The target was a GDP-L-fucose synthase from Pseudomonadota, possibly just one domain of the enzyme. The site on it combined an exposed strand, a neighbouring helical surface and a loop beside them, and the binder was a 68-residue miniprotein. The structures and outcomes here are all computational, so every effect on binding was predicted rather than measured in an experiment.

Target sequence: MKSYNRQYDTDFRSVMPTNLYGPHDNFHSQNSHVIPALLRRFHEAKLNHESQVEIWGSGNARREFLHVDDLAQACLFVMQQDKAHYQTQTKSMLSHLNVGTGQEVSIRELAETIKAVTAFPGALIFDSSKPDGTPRKLLDVSKLNGLGWQAKISLEAGLRDTYQWFVAHDDVRL

Starting binder: MSEELQKKVIETMPKLRPELDDEVEANADRPEKEHVRRVILDEGGEVVLELRARYKDGGMLIDARLRQ

Here is the predicted structure of the unmutated complex.
Amino acid sequence: MKSYNRQYDTDFRSVMPTNLYGPHDNFHSQNSHVIPALLRRFHEAKLNHESQVEIWGSGNARREFLHVDDLAQACLFVMQQDKAHYQTQTKSMLSHLNVGTGQEVSIRELAETIKAVTAFPGALIFDSSKPDGTPRKLLDVSKLNGLGWQAKISLEAGLRDTYQWFVAHDDVRL
Amino acid sequence: MSEELQKKVIETMPKLRPELDDEVEANADRPEKEHVRRVILDEGGEVVLELRARYKDGGMLIDARLRQ
Repeated sequence: MKSYNRQYDTDFRSVMPTNLYGPHDNFHSQNSHVIPALLRRFHEAKLNHESQVEIWGSGNARREFLHVDDLAQACLFVMQQDKAHYQTQTKSMLSHLNVGTGQEVSIRELAETIKAVTAFPGALIFDSSKPDGTPRKLLDVSKLNGLGWQAKISLEAGLRDTYQWFVAHDDVRL
Repeated sequence: MSEELQKKVIETMPKLRPELDDEVEANADRPEKEHVRRVILDEGGEVVLELRARYKDGGMLIDARLRQ
């Protein structure tokens, strides 16, 4: 091929995903994101027969989470759109499409779901003397929805999928 | 896009995502570093998808392009 990738070869399509989670996440770092950190904490608490899990903050902060498989599907969807149709939802000024579920949950709701997914039988305790972190982020997904794409994986189903992956790979690392 | 290429993207994206997250966050202080680049290859070793990720507004902006 004699042509080089020049600046006018510009059919990049831009997406900004909300908070992502799923298989292959980082479960073992001190800097893990909230979902893998909670999945690991509840799992270990269950195996160690702990009576409770303590979570920092009030539980009131709200977050949107998107499963990585939905991100992959959204990327395929966006790249397969007719260029003119894609442009109806973007502007000439380097616009992007947000990719999310359009639904937020509180950290309390997330933790209760993770408790159920891991089958941890103990109590869930929130320490409101600790900071809540970022209060809220919910993306406006109307542009991508206007093209015809919506996330399909519910948070509970996505957490079960992620937990099953974690359990299957954590045994190898023991 | 062929069913095989779509399957390749679906299978590879979950593995690439944490690498992109980690590297984008590591470069958040250096916006002129522009992007973290990853590619997905077909069975013949040709690029089928190019991803460029960078930090923007507290999140990750991904620019994607299909390459035939």

At the start, the binder's third strand paired with the target's strand, I62 and A64 making backbone hydrogen bonds to target V15 and R13. The binder's first helix lay across target V68, A72, C75 and L76, and reached H24 and D25 in the target loop. Each mutation below was a change to the binder, made on the current lead.

## Step 1: L61→F

L61→F scored above the starting design and became the current lead. On the third strand, the leucine had rested against target M16 and H96, and the phenylalanine kept the same partners. A broad ring may cover a methionine and a histidine more fully, though small contact shifts elsewhere could also have contributed.

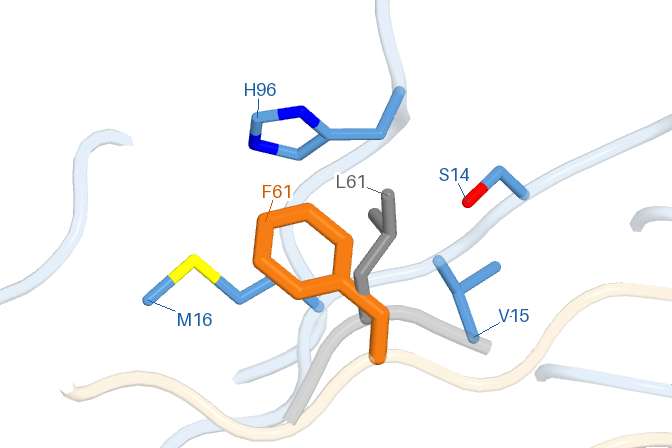
L61→F near target S14, V15, M16 and H96, with the old side chain gray, the new one orange and target residues blue. Here and below, any dashes link polar atoms that lie close in one sampled model; the discussion ignores those that don't recur across predictions.

## Step 2: P18→F

P18→F was predicted to be harmful and was dropped. In the first helix, the proline had touched target H24, whereas the phenylalanine also reached Y21, D25 and V68. Binder M13 meanwhile lost target L71. A wider footprint was thus no guarantee of a better design, and the contacts gave no clear reason for the decline.

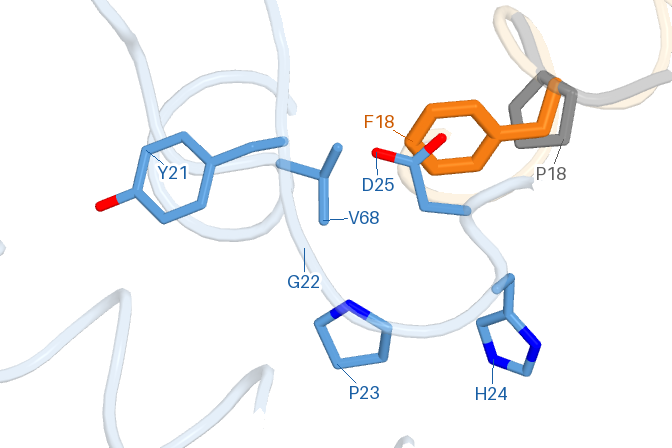
P18→F with target Y21 through D25 and V68.

## Step 3: R17→F

With R17→F, the design scored above the current lead and replaced it. The arginine, also in the first helix, had formed a salt bridge with target D25, hydrogen-bonded to the backbone of L20 and leaned on L20 and H33. The phenylalanine gave all that up and settled against target V68, L71 and A72. Covering this nonpolar patch was probably worth more than polar interactions that had to compete with water.

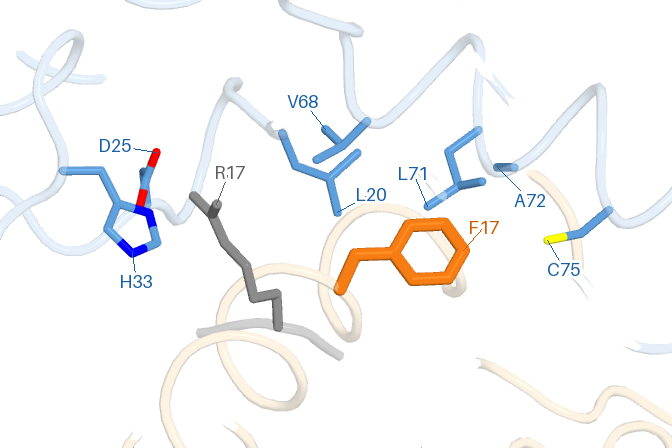
R17→F among target L20, D25, H33, V68, L71, A72 and C75.

## Step 4: A64→G

A64→G made little predicted difference, so alanine stayed. Glycine lost the methyl group's contact with target M79 but preserved the backbone hydrogen bond to R13. Strand pairing uses main-chain atoms, which may be why this small side chain was dispensable.

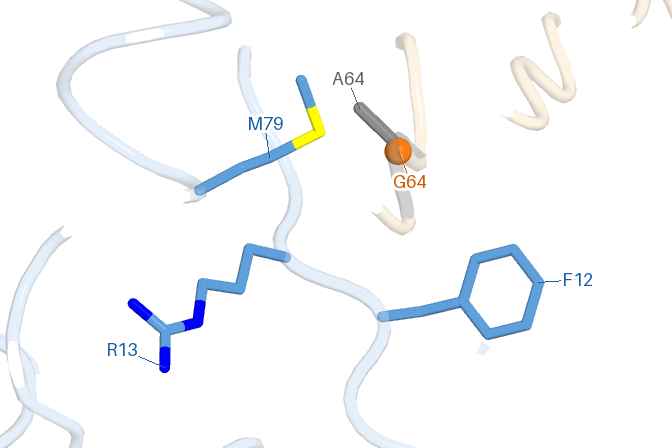
A64→G beside target F12, R13 and M79.

## Step 5: P14→N, D21→L, I62→A

Together, P14→N, D21→L and I62→A scored below the current lead and were discarded. The proline had lain against target V68, D69 and A72; asparagine hydrogen-bonded to D69 but left the nonpolar pair. Further along the helix, D21 had only grazed target H33, and leucine merely brushed P17, L20 and L71. A62 kept the strand's hydrogen bond to target V15 but lost the isoleucine's contact with P17.

Binder F17 also slipped from target V68 and A72 toward C75. Poorer nonpolar packing was a plausible cause, but no single mutation could be blamed.

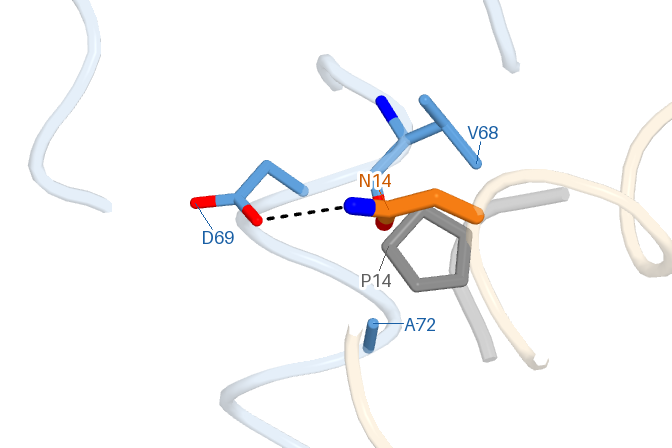
P14→N with target V68, D69 and A72.

## Step 6: P18→F, V48→T, A64→L

The combination of P18→F, V48→T and A64→L was predicted to be helpful, and all three entered the current lead. Where P18 had touched target H24, D25 and V68, the phenylalanine added L20, Y21 and G22. L64 retained the backbone bond to target R13 and the contact with M79, while extending to V15 and C75. Position 48, on the second strand, had no lasting target contact as either residue.

P18→F had been unfavorable alone in step 2, when its neighbour was still R17. The ring may have fitted better beside F17, or the other mutations may have supplied the gain; this step could not separate those possibilities.

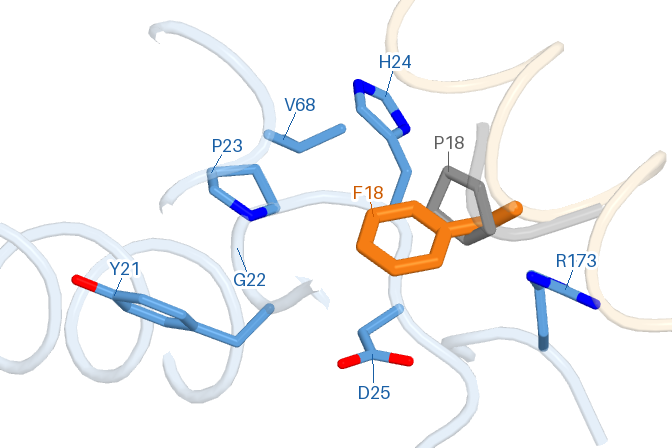
P18→F alongside target Y21 through D25, V68 and R173.

## Step 7: L66→M

L66→M scored level with the current lead and was not adopted. Near the end of the third strand, the leucine had only skimmed target M79, and the more flexible methionine packed against it. The closer contact, at the edge of the interface, apparently added little.

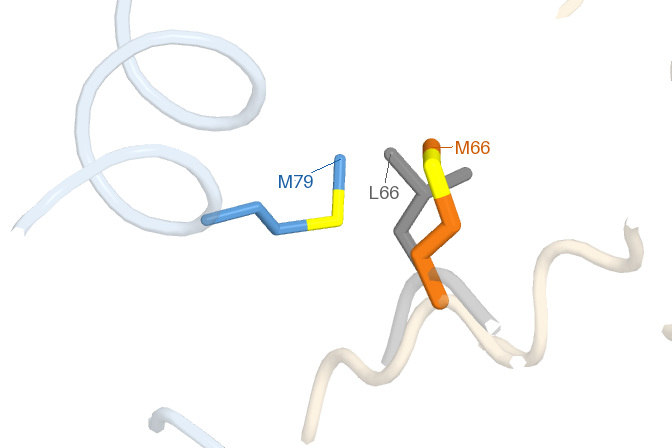
L66→M next to target M79.

## Step 8: D21→M

D21→M was predicted to be harmless but no improvement, leaving D21 in place. Methionine turned the aspartate's glancing contact with target H33 into proper packing. Since losing the charge and adding a nonpolar chain changed so little, this helix position seemed peripheral.

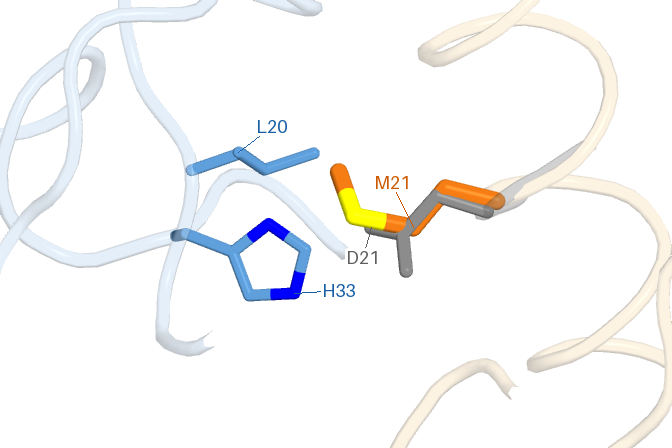
D21→M near target L20 and H33.

## Step 9: D63→Y

After D63→Y the design scored much as before, and the aspartate was retained. D63, on the pairing strand, had lain against target F12 and hydrogen-bonded to S14. Tyrosine packed against both without the hydrogen bond, so the ring's surface may have roughly compensated for it.

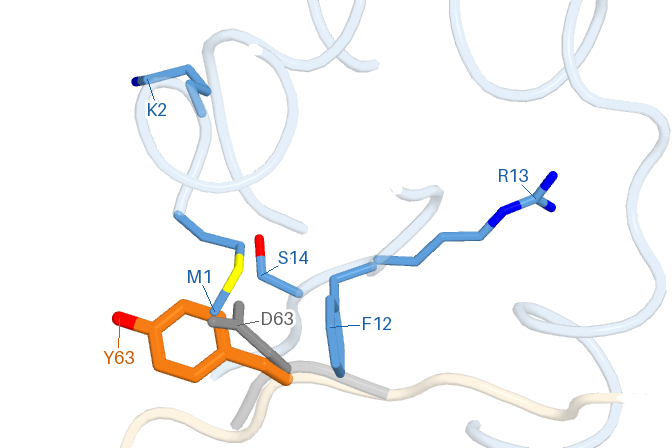
D63→Y with target F12, R13 and S14, plus M1 and K2.

## Step 10: F18→Y, E32→M, I62→Q

F18→Y, E32→M and I62→Q together scored far below the current lead and were rejected. The binder took up a different pose. Y18 stayed on the target loop, hydrogen-bonding to the backbone of G22, but lost the phenylalanine's contact with V68. Binder loop position 32 had no steady target contact before or after.

I62 had packed against target V15 and P17 and made a backbone hydrogen bond to V15, whereas Q62 held none of these. Disrupted strand pairing was a likely part of the loss, although the combined mutations and changed pose left its origin uncertain.

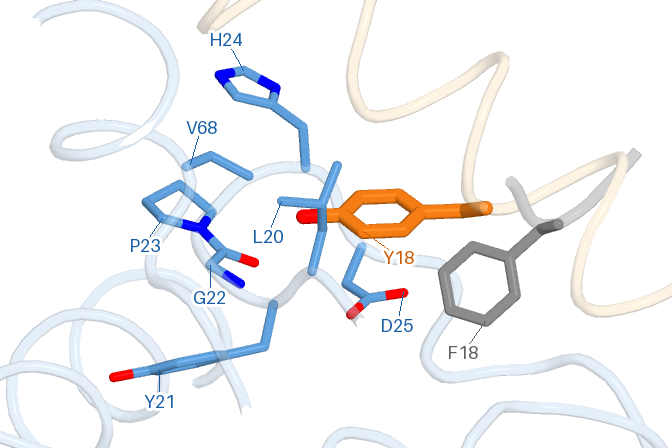
F18→Y with target L20 through D25 and V68, the old binder superimposed on the new pose.

## Step 11: F18→L

F18→L proved neutral in the prediction, and F18 remained. Leucine let go of target Y21 and G22 but still reached L20, H24, D25 and V68, while binder M13 lost target A72 and C75. An aromatic ring therefore seemed unnecessary here, with a smaller nonpolar group covering enough of the loop.

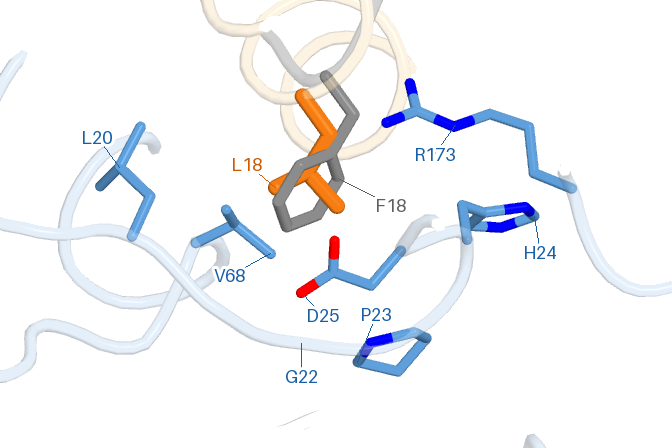
F18→L against target L20, G22 through D25, V68 and R173.

## Step 12: M1→R, R38→E, L64→E

As a set, M1→R, R38→E and L64→E scored about the same as the current lead and were not kept. Arginine at the binder's N-terminus lost the methionine's contact with target L76, and position 38, on the first strand, had no consistent contact either way. E64 preserved the backbone bond to target R13 and contacts with C75 and M79, trading V15 for packing on R13. Binder Q6 gained a hydrogen bond to target Q80.

Glutamate's methylene groups may have stood in for part of the leucine, though opposing effects among the mutations could also have cancelled.

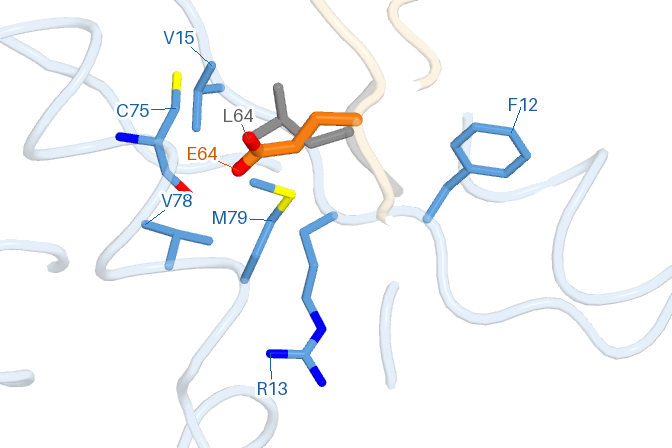
L64→E among target F12, R13, V15, C75, V78 and M79.

## Step 13: E25→R, E34→D, L66→D

Made together, E25→R, E34→D and L66→D were predicted to be harmful, so the current lead stood. In the first helix, E25 had hydrogen-bonded to target H33; arginine did likewise and also packed against it. Binder loop position 34 had no stable target contact in either form, and D66, like the leucine, hardly reached target M79.

The losses lay along the pairing strand, where binder F61 left target S14, and I62 and L64 no longer packed on V15. This suggested a looser fit, without showing which mutation caused it.

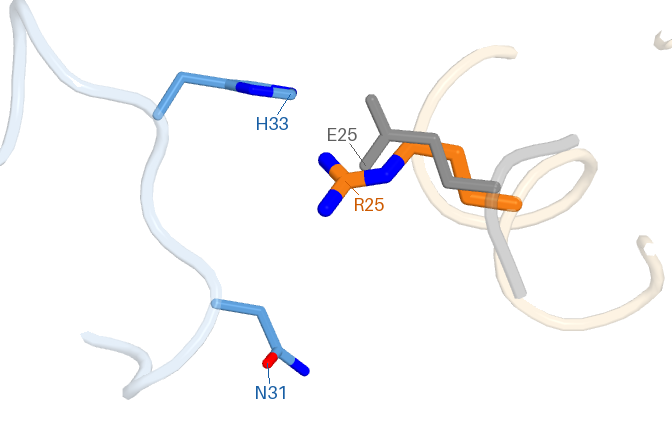
E25→R beside target N31 and H33.

## Step 14: E34→D

On its own, E34→D also scored below the current lead and was set aside. Neither acid made steady contact with the target, yet binder M13 lost target A72, E25 lost its hydrogen bond to H33, and F61 lost S14. The shorter side chain may have altered the binder's loop and so its seating, but the local contacts offered no explanation. This mutation could have accounted for the decline in step 13.

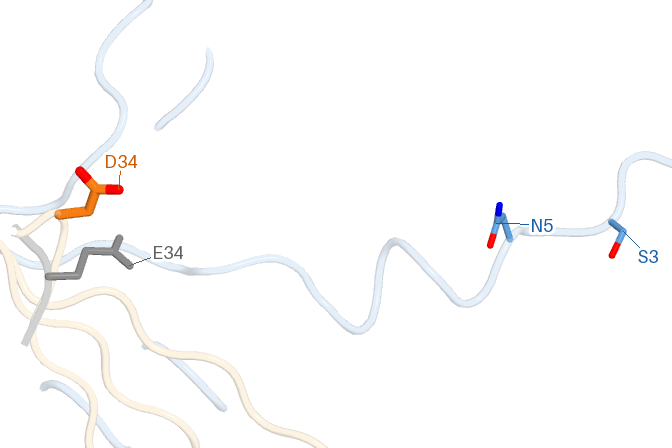
E34→D with target S3 and N5.

## Step 15: F17→M

F17→M scored on a par with the current lead, which kept its phenylalanine. The ring had covered target V68, L71, A72 and C75, while methionine held only L71; elsewhere, binder K56 picked up target M16. Nonpolar character seemed to matter more at this position than the ring's full reach.

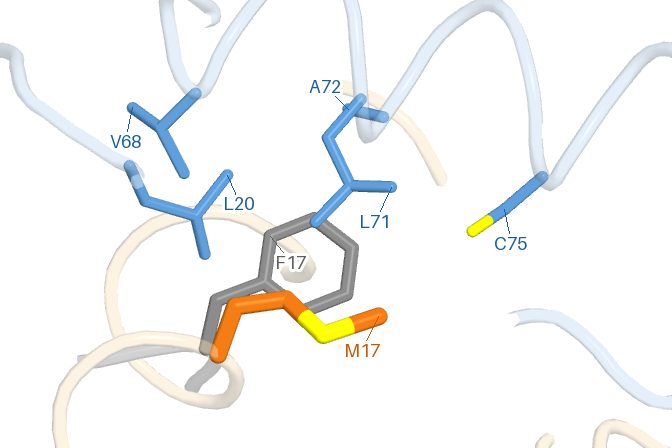
F17→M facing target L20, V68, L71, A72 and C75.

## Step 16: L64→I

L64→I was predicted to be harmless, with no gain to carry forward. Isoleucine reproduced the leucine's backbone bond to target R13 and its packing on V15, C75 and M79, and binder R65 added a hydrogen bond to the backbone of target D9. Moving the side chain's branch point apparently mattered little, in keeping with this position's earlier tolerance.

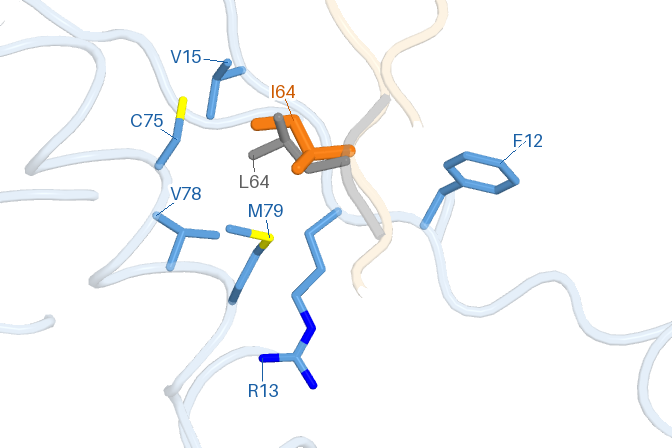
L64→I with target F12, R13, V15, C75, V78 and M79.

## Step 17: I10→V

I10→V left the predicted binding essentially unchanged, and isoleucine stayed. Shorter by one carbon, valine lost target A72 but still met Q73 and L76. Other residues of the first helix also lay over A72, which may have made this contact redundant.

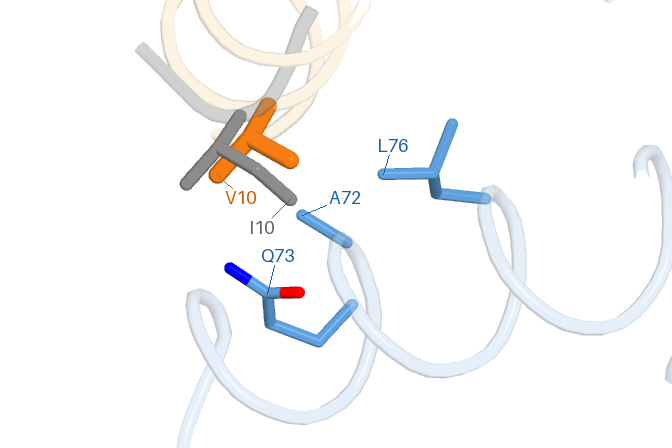
I10→V against target A72, Q73 and L76.

## Step 18: F17→R

F17→R, which restored the starting residue, scored far below the current lead and was not taken up. Arginine abandoned target V68, L71, A72 and C75 and packed only on L20, without regaining its original salt bridge. Binder I10 and P14 also came off target A72, and binder D21 ended up near the like-charged target D25. Together with steps 3 and 15, this suggested that the helix sat best with a nonpolar residue at position 17.

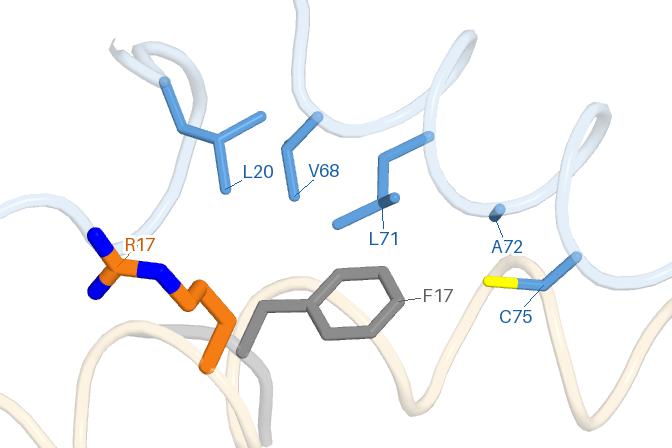
F17→R with target L20, V68, L71, A72 and C75.

## The final design

The best design overall was the one from step 6, carrying R17→F, P18→F, V48→T, L61→F and A64→L. It scored far above the start, and its interface was predicted with confidence.

Final binder: MSEELQKKVIETMPKLFFELDDEVEANADRPEKEHVRRVILDEGGEVTLELRARYKDGGMFIDLRLRQ

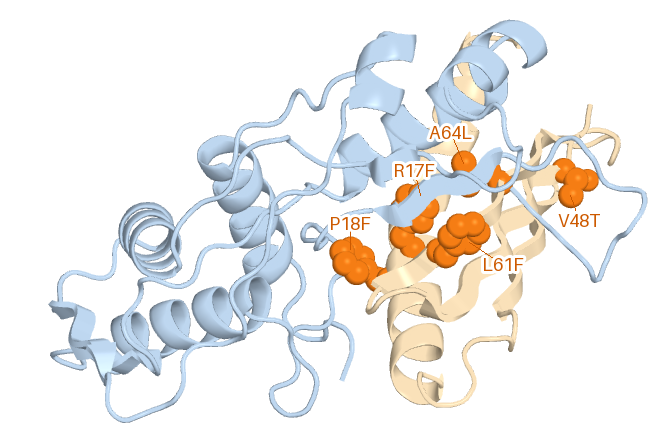
The final complex, with the target pale blue, the binder pale orange and side chains that differ from the start as orange spheres.

## What this target wants from a binder

The predictions favored a nonpolar helix face on the target's helical surface, next to a strand paired with target R13 and V15. The clearest preference was at binder position 17, facing target V68, L71, A72 and C75, where phenylalanine or methionine served and arginine did not. Phenylalanine was preferred to leucine at position 61, beside target H96. Position 18 accepted phenylalanine or leucine against the target loop once F17 was present, although its own contribution was never isolated in that setting.

On the strand, the backbone bonds from positions 62 and 64 persisted in every lead, but the side chain at 64 had considerable freedom. Positions 10, 21, 63 and 66 also tolerated the single substitutions tried.

The predictions argued against arginine at 17 and against shortening E34 to aspartate, even though E34 lay outside the interface. They also advised caution in replacing P14 or I62, whose nonpolar contacts were lost in poorer designs, though only alongside other mutations.